Side-chain replacements in a minibinder against 3-hydroxyacyl-ACP dehydratase

The target is 3-hydroxyacyl-ACP dehydratase from Cytophagales: MLLNDLYFLQSVSDTGETVTFDLLVKVDHPLYKGHFPGRPVTPGVVLAEMVKELLESLLGKSLEMVRMRQCKFLSAHDPGRYPQIGISVSWTPGDEYTVQASGSFQSEVFFRLSACYREA

The starting minibinder is: MSELEKLKKFLEEQIKDKDLKEEEKEAFKIQLDILKKDFIKEKAKAYSKYYKKFIKLAKDVVKNFDDKENKVALKILAAELEILDILKKIEENQ

Predicted structure:
Amino acid sequence: MLLNDLYFLQSVSDTGETVTFDLLVKVDHPLYKGHFPGRPVTPGVVLAEMVKELLESLLGKSLEMVRMRQCKFLSAHDPGRYPQIGISVSWTPGDEYTVQASGSFQSEVFFRLSACYREA
Amino acid sequence: MSELEKLKKFLEEQIKDKDLKEEEKEAFKIQLDILKKDFIKEKAKAYSKYYKKFIKLAKDVVKNFDDKENKVALKILAAELEILDILKKIEENQ
Repeated sequence: MLLNDLYFLQSVSDTGETVTFDLLVKVDHPLYKGHFPGRPVTPGVVLAEMVKELLESLLGKSLEMVRMRQCKFLSAHDPGRYPQIGISVSWTPGDEYTVQASGSFQSEVFFRLSACYREA
Repeated sequence: MSELEKLKKFLEEQIKDKDLKEEEKEAFKIQLDILKKDFIKEKAKAYSKYYKKFIKLAKDVVKNFDDKENKVALKILAAELEILDILKKIEENQ
């Protein structure tokens, strides 16, 4: 898991419609040494995995992606500039979890995605 | 033309595409920077612990991608998978 290795949970807020995870990303993580000395960038596949891992942690279940319905990478996530990131998720339960998620900090939105997961 | 040179050419074409938004081009610019020769061996070394996990993640996203209206993210993620495959091959041959 990347949780508690690459990134760490600072707080969780739940409005009933949306759960927001406030995260601290380890800017000195080995992943970022190869992702440019002096310009660390979180890969898009890593951002998508963070959404899944946070949802797994919240639900107490292992999940697998069955569909990526929408995905937009809106701004590169530089953990040197943005060591904090909020990931917001909402979902509908059922045979599949239909998930909407975004990653942002202050006014900067890094990504938005919509995906379907099932219990693995 | 090598797999590396083909991928560089593809990324350059995306960056020059007038129909793409600047934020979409930025993702391809970052990927092209990954492939610069001065960093590629260093990057292969840094990814060595994560190749299996990240290749699986990228394949799962690409395989299950179903955005009927916008394929730009698919192109970005498919290029990421190709980068990971190239880096893995370089690391295996060191």

All structures and binding effects here are computed rather than measured, and they may be mistaken.

In trial 1, I30S is predicted to make a far better binder. In the binder's second helix, serine rests against target V41 as isoleucine did. Elsewhere, binder K43 gains a hydrogen bond to the backbone of target K33, and binder E23 reaches target S75. The smaller side chain may let the binder settle more comfortably. This design becomes the running best.

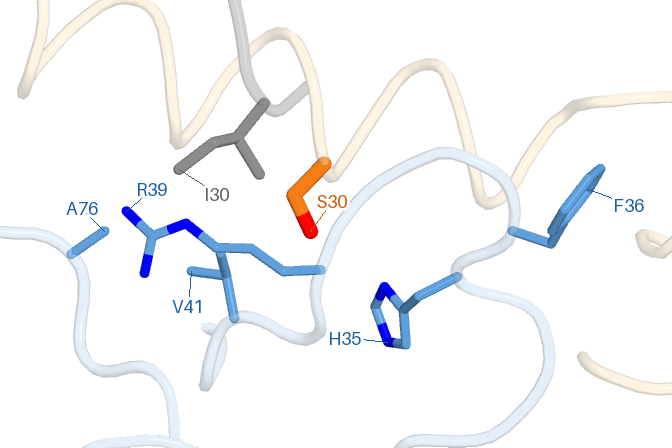
I30S beside target H35, F36, R39 and V41, with the old side chain gray, the new one orange and target residues blue. Throughout, dashed lines are the polar contacts of just the one model drawn; a bond that most other predictions lack is treated as absent in the text.

In trial 2, there is reason to expect that S30G weakens binding. Glycine gives up the contact with target V41 and only grazes H35 and R39. The site seems to prefer a small side chain to none, and glycine also tends to destabilize helices. S30 stays.

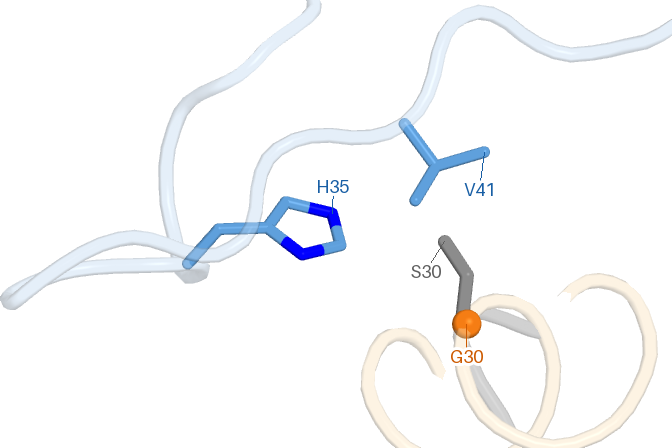
S30G with target H35 and V41.

In trial 3, the K43L mutant should bind far less avidly than the running best. From the third helix, the lysine hydrogen-bonds to target H35 and to the backbone of L31 and K33. Leucine has no side-chain donor and merely lies against target G34. This target loop probably needs a polar partner, and K43 is retained.

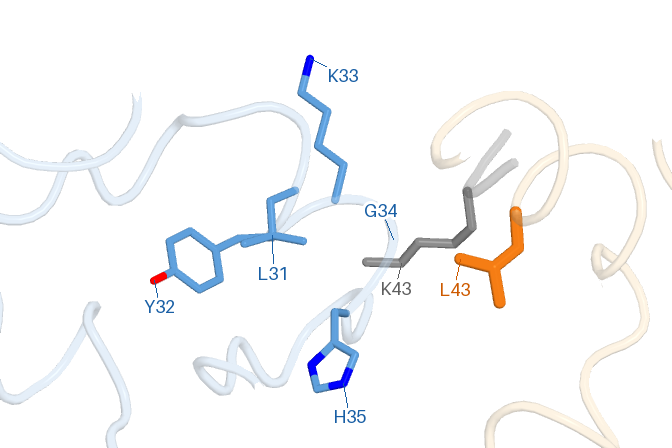
K43L with the target loop from L31 to H35.

In trial 4, the binder bearing F39M/E42V/Y47H is predicted to fall far short of the running best. Binder F39 had rested on target G34 and F36, and Y47 on target L31, but neither successor holds a steady contact. Binder V42 meets target P37, whereas the glutamate only brushed K33. The binder also shifts, losing the salt bridge from its E26 to target R39. The loss cannot be assigned to any one replacement, and all are discarded.

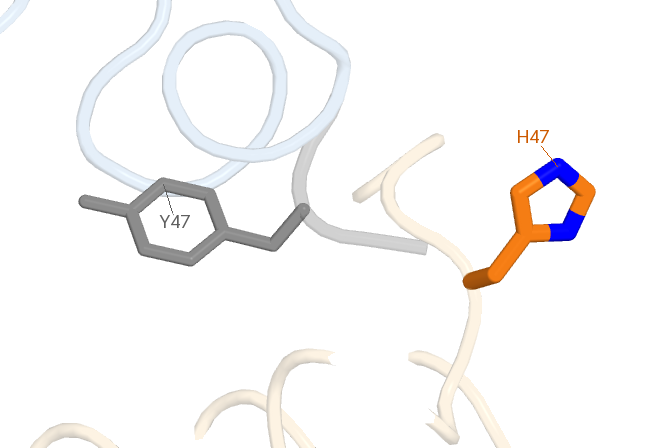
Y47H, with the old binder overlaid on the new pose and no target residue near enough to draw.

In trial 5, F39A leaves predicted binding about unchanged. At this binder loop position, alanine still touches target G34 but no longer F36. The ring evidently adds little, which suggests that the previous loss owed more to the other replacements. With no gain, the running best keeps F39.

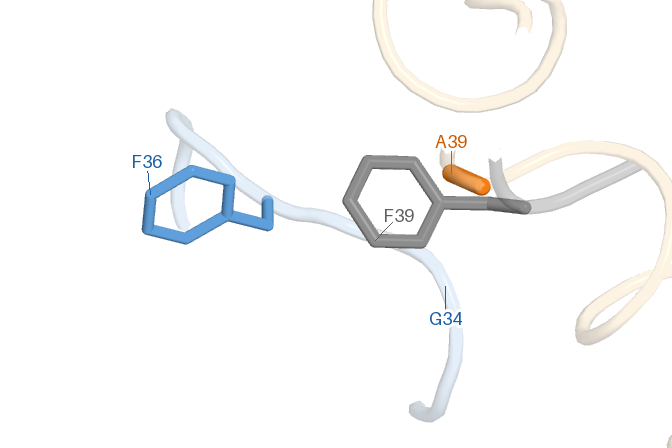
F39A with target G34 and F36.

In trial 6, A27Y is expected to strengthen binding. The alanine, in the second helix, has no lasting contact with the target, while tyrosine reaches target V41, F73 and A76. Its ring plausibly covers a hydrophobic patch that had gone partly unused. Y27 joins S30 in the running best.

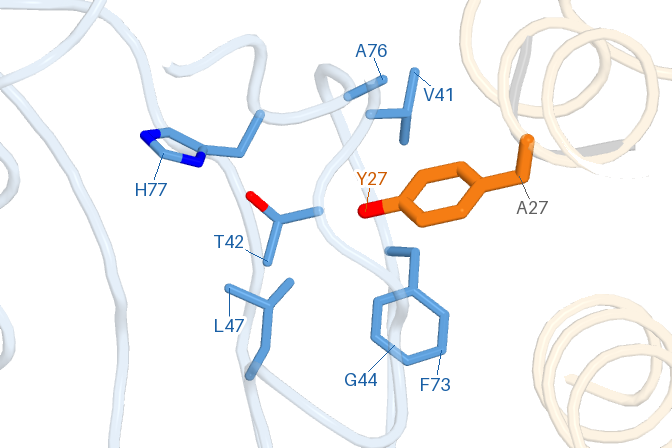
A27Y among target residues including V41, F73 and A76.

In trial 7, the Y47G mutant should bind much less avidly than the running best. The tyrosine lies against target L31, whereas glycine hardly reaches P30. Histidine also lost the L31 contact in trial 4, so this packing probably matters, although glycine may additionally loosen the third helix. Y47 stays.

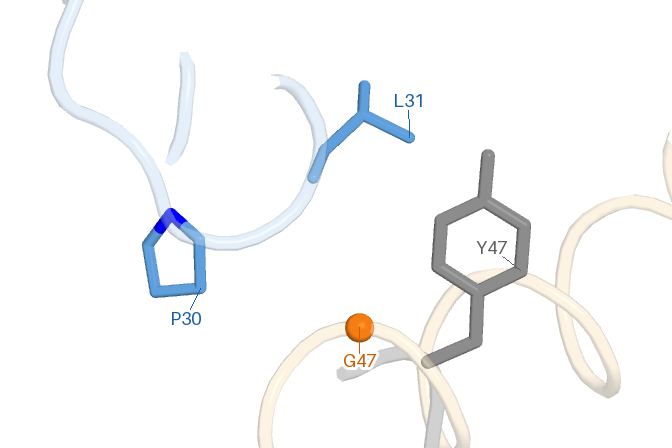
Y47G with target P30 and L31.

In trial 8, the binder bearing E3D is predicted to perform like the running best. Position 3 lies in the first helix, and neither acidic residue engages the target steadily. A conservative replacement away from the interface would be expected to matter little, and it is not adopted.

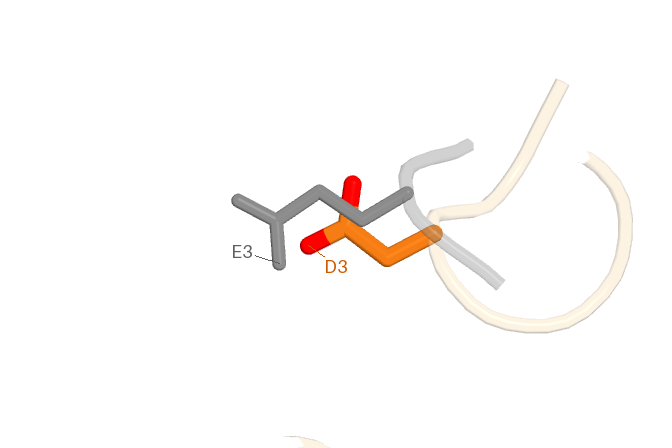
E3D, with no target residue near enough to draw.

In trial 9, A58Y makes for a far worse binder in the prediction. Both residues touch target V45 from the fourth helix, but with tyrosine, binder E80 loses its contact with V45 and binder K53 parts from target E49 and E53. Unlike position 27, this site seems already filled by alanine, so a ring may push its neighbors off the target. A58 is retained.

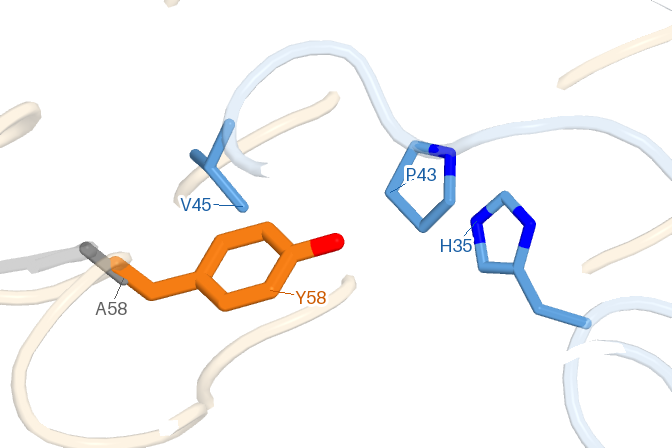
A58Y with target H35, P43 and V45.

In trial 10, there is reason to expect that F54I makes binding neither stronger nor weaker. Also in the fourth helix, isoleucine keeps the contact with target L2 and trades V46 for V45. An aliphatic side chain apparently suits this nonpolar surface as well as an aromatic one. The running best keeps F54.

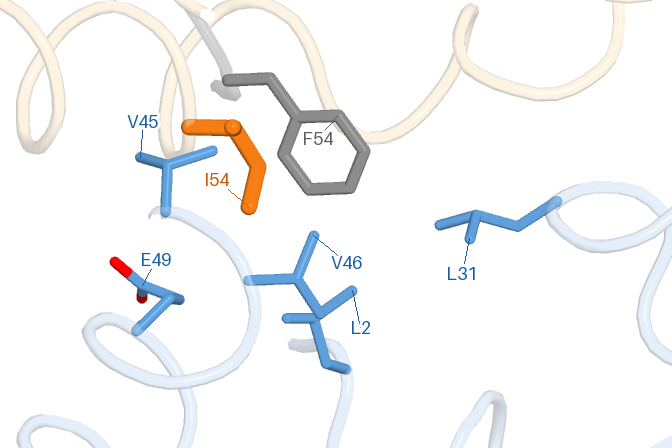
F54I with target L2, L31, V45, V46 and E49.

In trial 11, the F65K mutant should bind far less avidly than the running best. From the loop after the fourth helix, phenylalanine nestles against target M68 and C71. Lysine finds no stable partner, and binder Y27 and S30 both lose target V41. A charged side chain is probably a poor match for this nonpolar site. F65 stays.

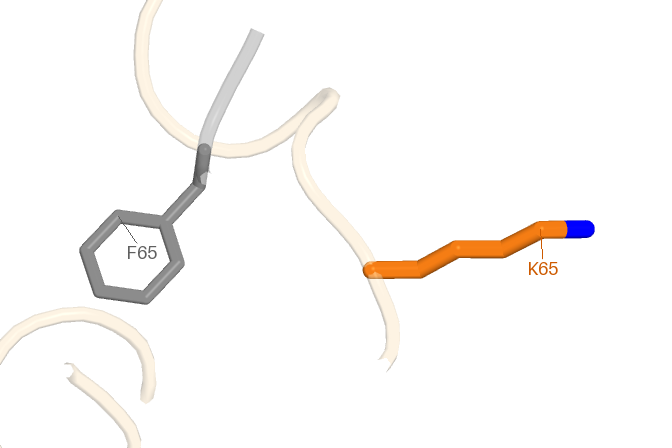
F65K, with the old binder overlaid on the new pose and no target residue near enough to draw.

In trial 12, the binder bearing E23S/N70D/L77F is predicted to outperform the running best. In the second helix, S23 keeps the glutamate's contact with target S75 and adds hydrogen bonds to the backbone of F73 and L74. In a binder loop, D70 exchanges a hydrogen bond to the backbone of target C71 for a salt bridge with K72. In the fifth helix, F77 retains target G44, V45 and F73 and extends to A48, M68 and C71. Each could help, but their contributions cannot be separated. All three enter the running best.

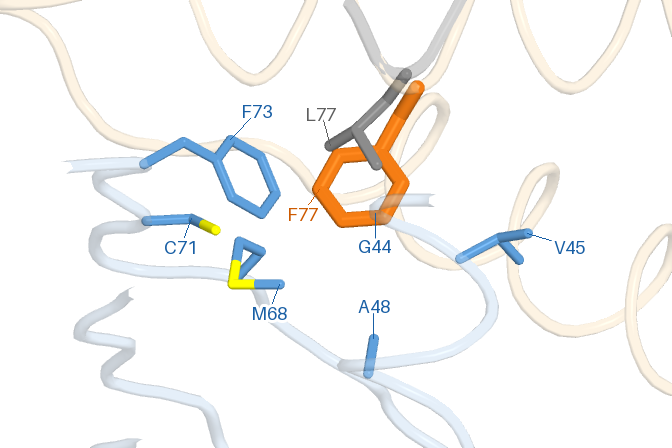
L77F with target G44, V45, A48, M68, C71 and F73.

In trial 13, N64L/D70N/F77L is predicted to make a worse binder. At the end of the fourth helix, L64 preserves the backbone hydrogen bond with target M68 and adds contacts with M65 and R67. The two reversions, however, give up the salt bridge to target K72 and the reach to A48, M68 and C71. These losses may explain the decline, though L64 could also contribute. None is kept.

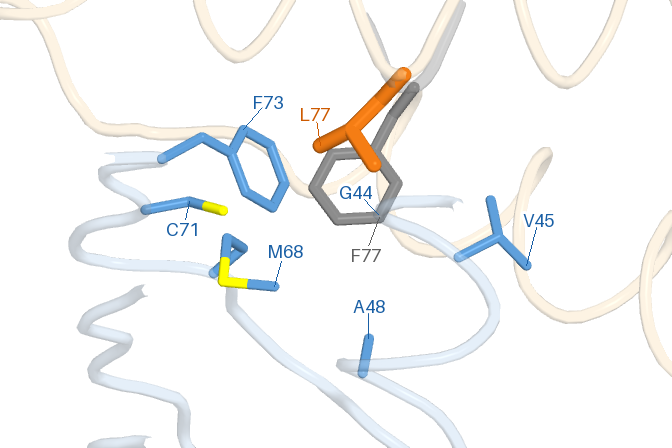
F77L with target G44, V45, A48, M68, C71 and F73.

In trial 14, K56Q is expected to leave binding much as it is. The lysine, in the fourth helix, forms a salt bridge with target E64, while glutamine makes no persistent contact. The charge pair seems dispensable, perhaps because water competes for both partners. The running best keeps K56.

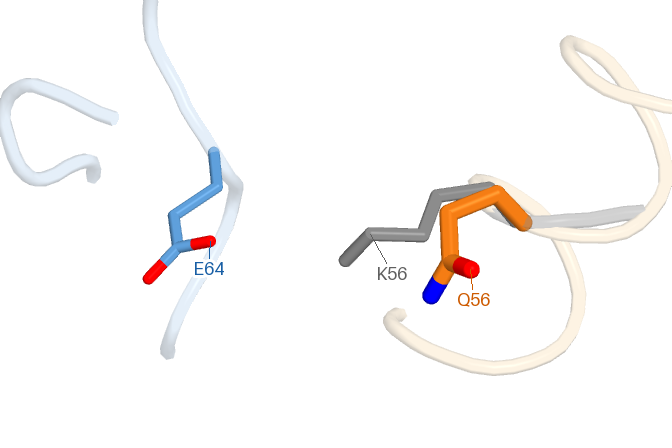
K56Q with target E64.

In trial 15, the Y27A/K43L/F77L mutant should bind far less avidly than the running best. Binder A27 loses target V41, F73 and A76, binder L43 forfeits the hydrogen bonds to the target's L31–H35 loop, and binder L77 covers less surface than phenylalanine. Trials 3 and 6 already favor K43 and Y27 individually, so this result says little about position 77 alone. All three are discarded.

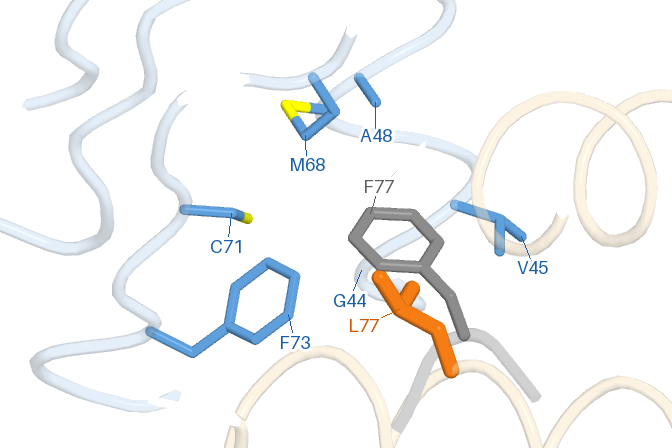
F77L with target G44, V45, A48, M68, C71 and F73.

In trial 16, the binder bearing F65Y is predicted to perform far below the running best. Both rings touch target M68, so the local contacts do not explain the loss. Farther away, binder S23 loses its hydrogen bonds to the backbone of target F73 and L74. Taken with F65K, this suggests that the site tolerates polar groups poorly, even a single hydroxyl. F65 remains.

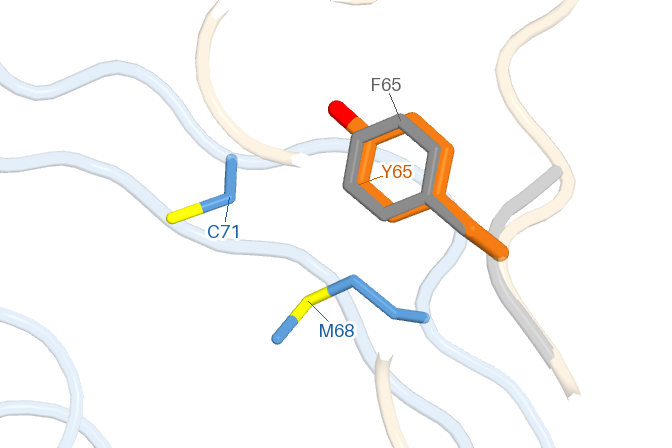
F65Y with target M68 and C71.

In trial 17, F39T/Y50F/L57W makes for a worse binder in the prediction. Binder T39 loses target G34. In a binder loop, F50 lacks the hydroxyl of Y50, loses the hydrogen bonds to target D5 and the M1 backbone, and moves to H29. In the fourth helix, W57 hydrogen-bonds to target E49 and touches L2, but abandons V45, A48 and M65. Since position 39 tolerated alanine, the other two replacements are likelier causes, though neither is isolated. The set is not adopted.

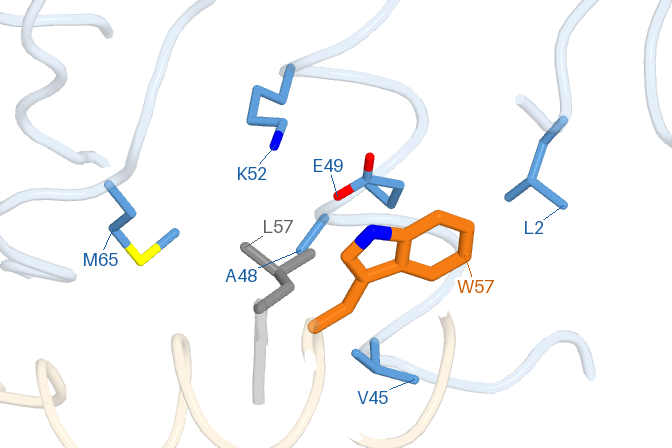
L57W with target L2, V45, A48, E49, K52 and M65.

The best design overall is that of trial 12, which carries E23S/A27Y/I30S/N70D/L77F and is predicted to bind far better than the starting design, with a confidently modelled interface.

Its sequence is: MSELEKLKKFLEEQIKDKDLKESEKEYFKSQLDILKKDFIKEKAKAYSKYYKKFIKLAKDVVKNFDDKEDKVALKIFAAELEILDILKKIEENQ

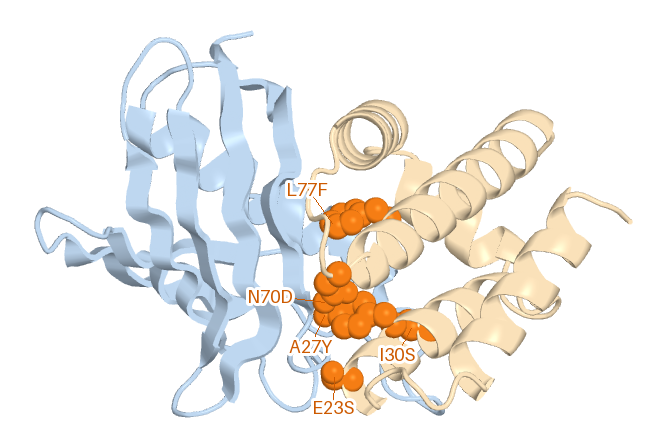
The final complex, with the target pale blue, the binder pale orange and the side chains that differ from the start as orange spheres.

The predictions favor a binder that covers the target's nonpolar surface with closely fitted side chains. Binder position 27 benefits from an aromatic ring against target V41, F73 and A76, position 47 from tyrosine on target L31, and position 65 from phenylalanine on target M68. Position 54 accepts either phenylalanine or isoleucine against target L2. Tighter sites favor small residues, with serine at binder position 30 beside target V41 and alanine at 58 beside target V45.

Among polar contacts, the predictions most clearly favor binder K43, hydrogen-bonded to the target's L31–H35 loop. Binder S23 against the backbone of target F73 and L74, D70 opposite target K72, and F77 between target V45, M68 and F73 are supported as a group. Binder positions 3, 39 and 56 appear more forgiving. The choices predicted to be worth avoiding are glycine at 30 or 47, isoleucine at 30, leucine at 43, a bulky ring at 58, and a charge or hydroxyl at 65.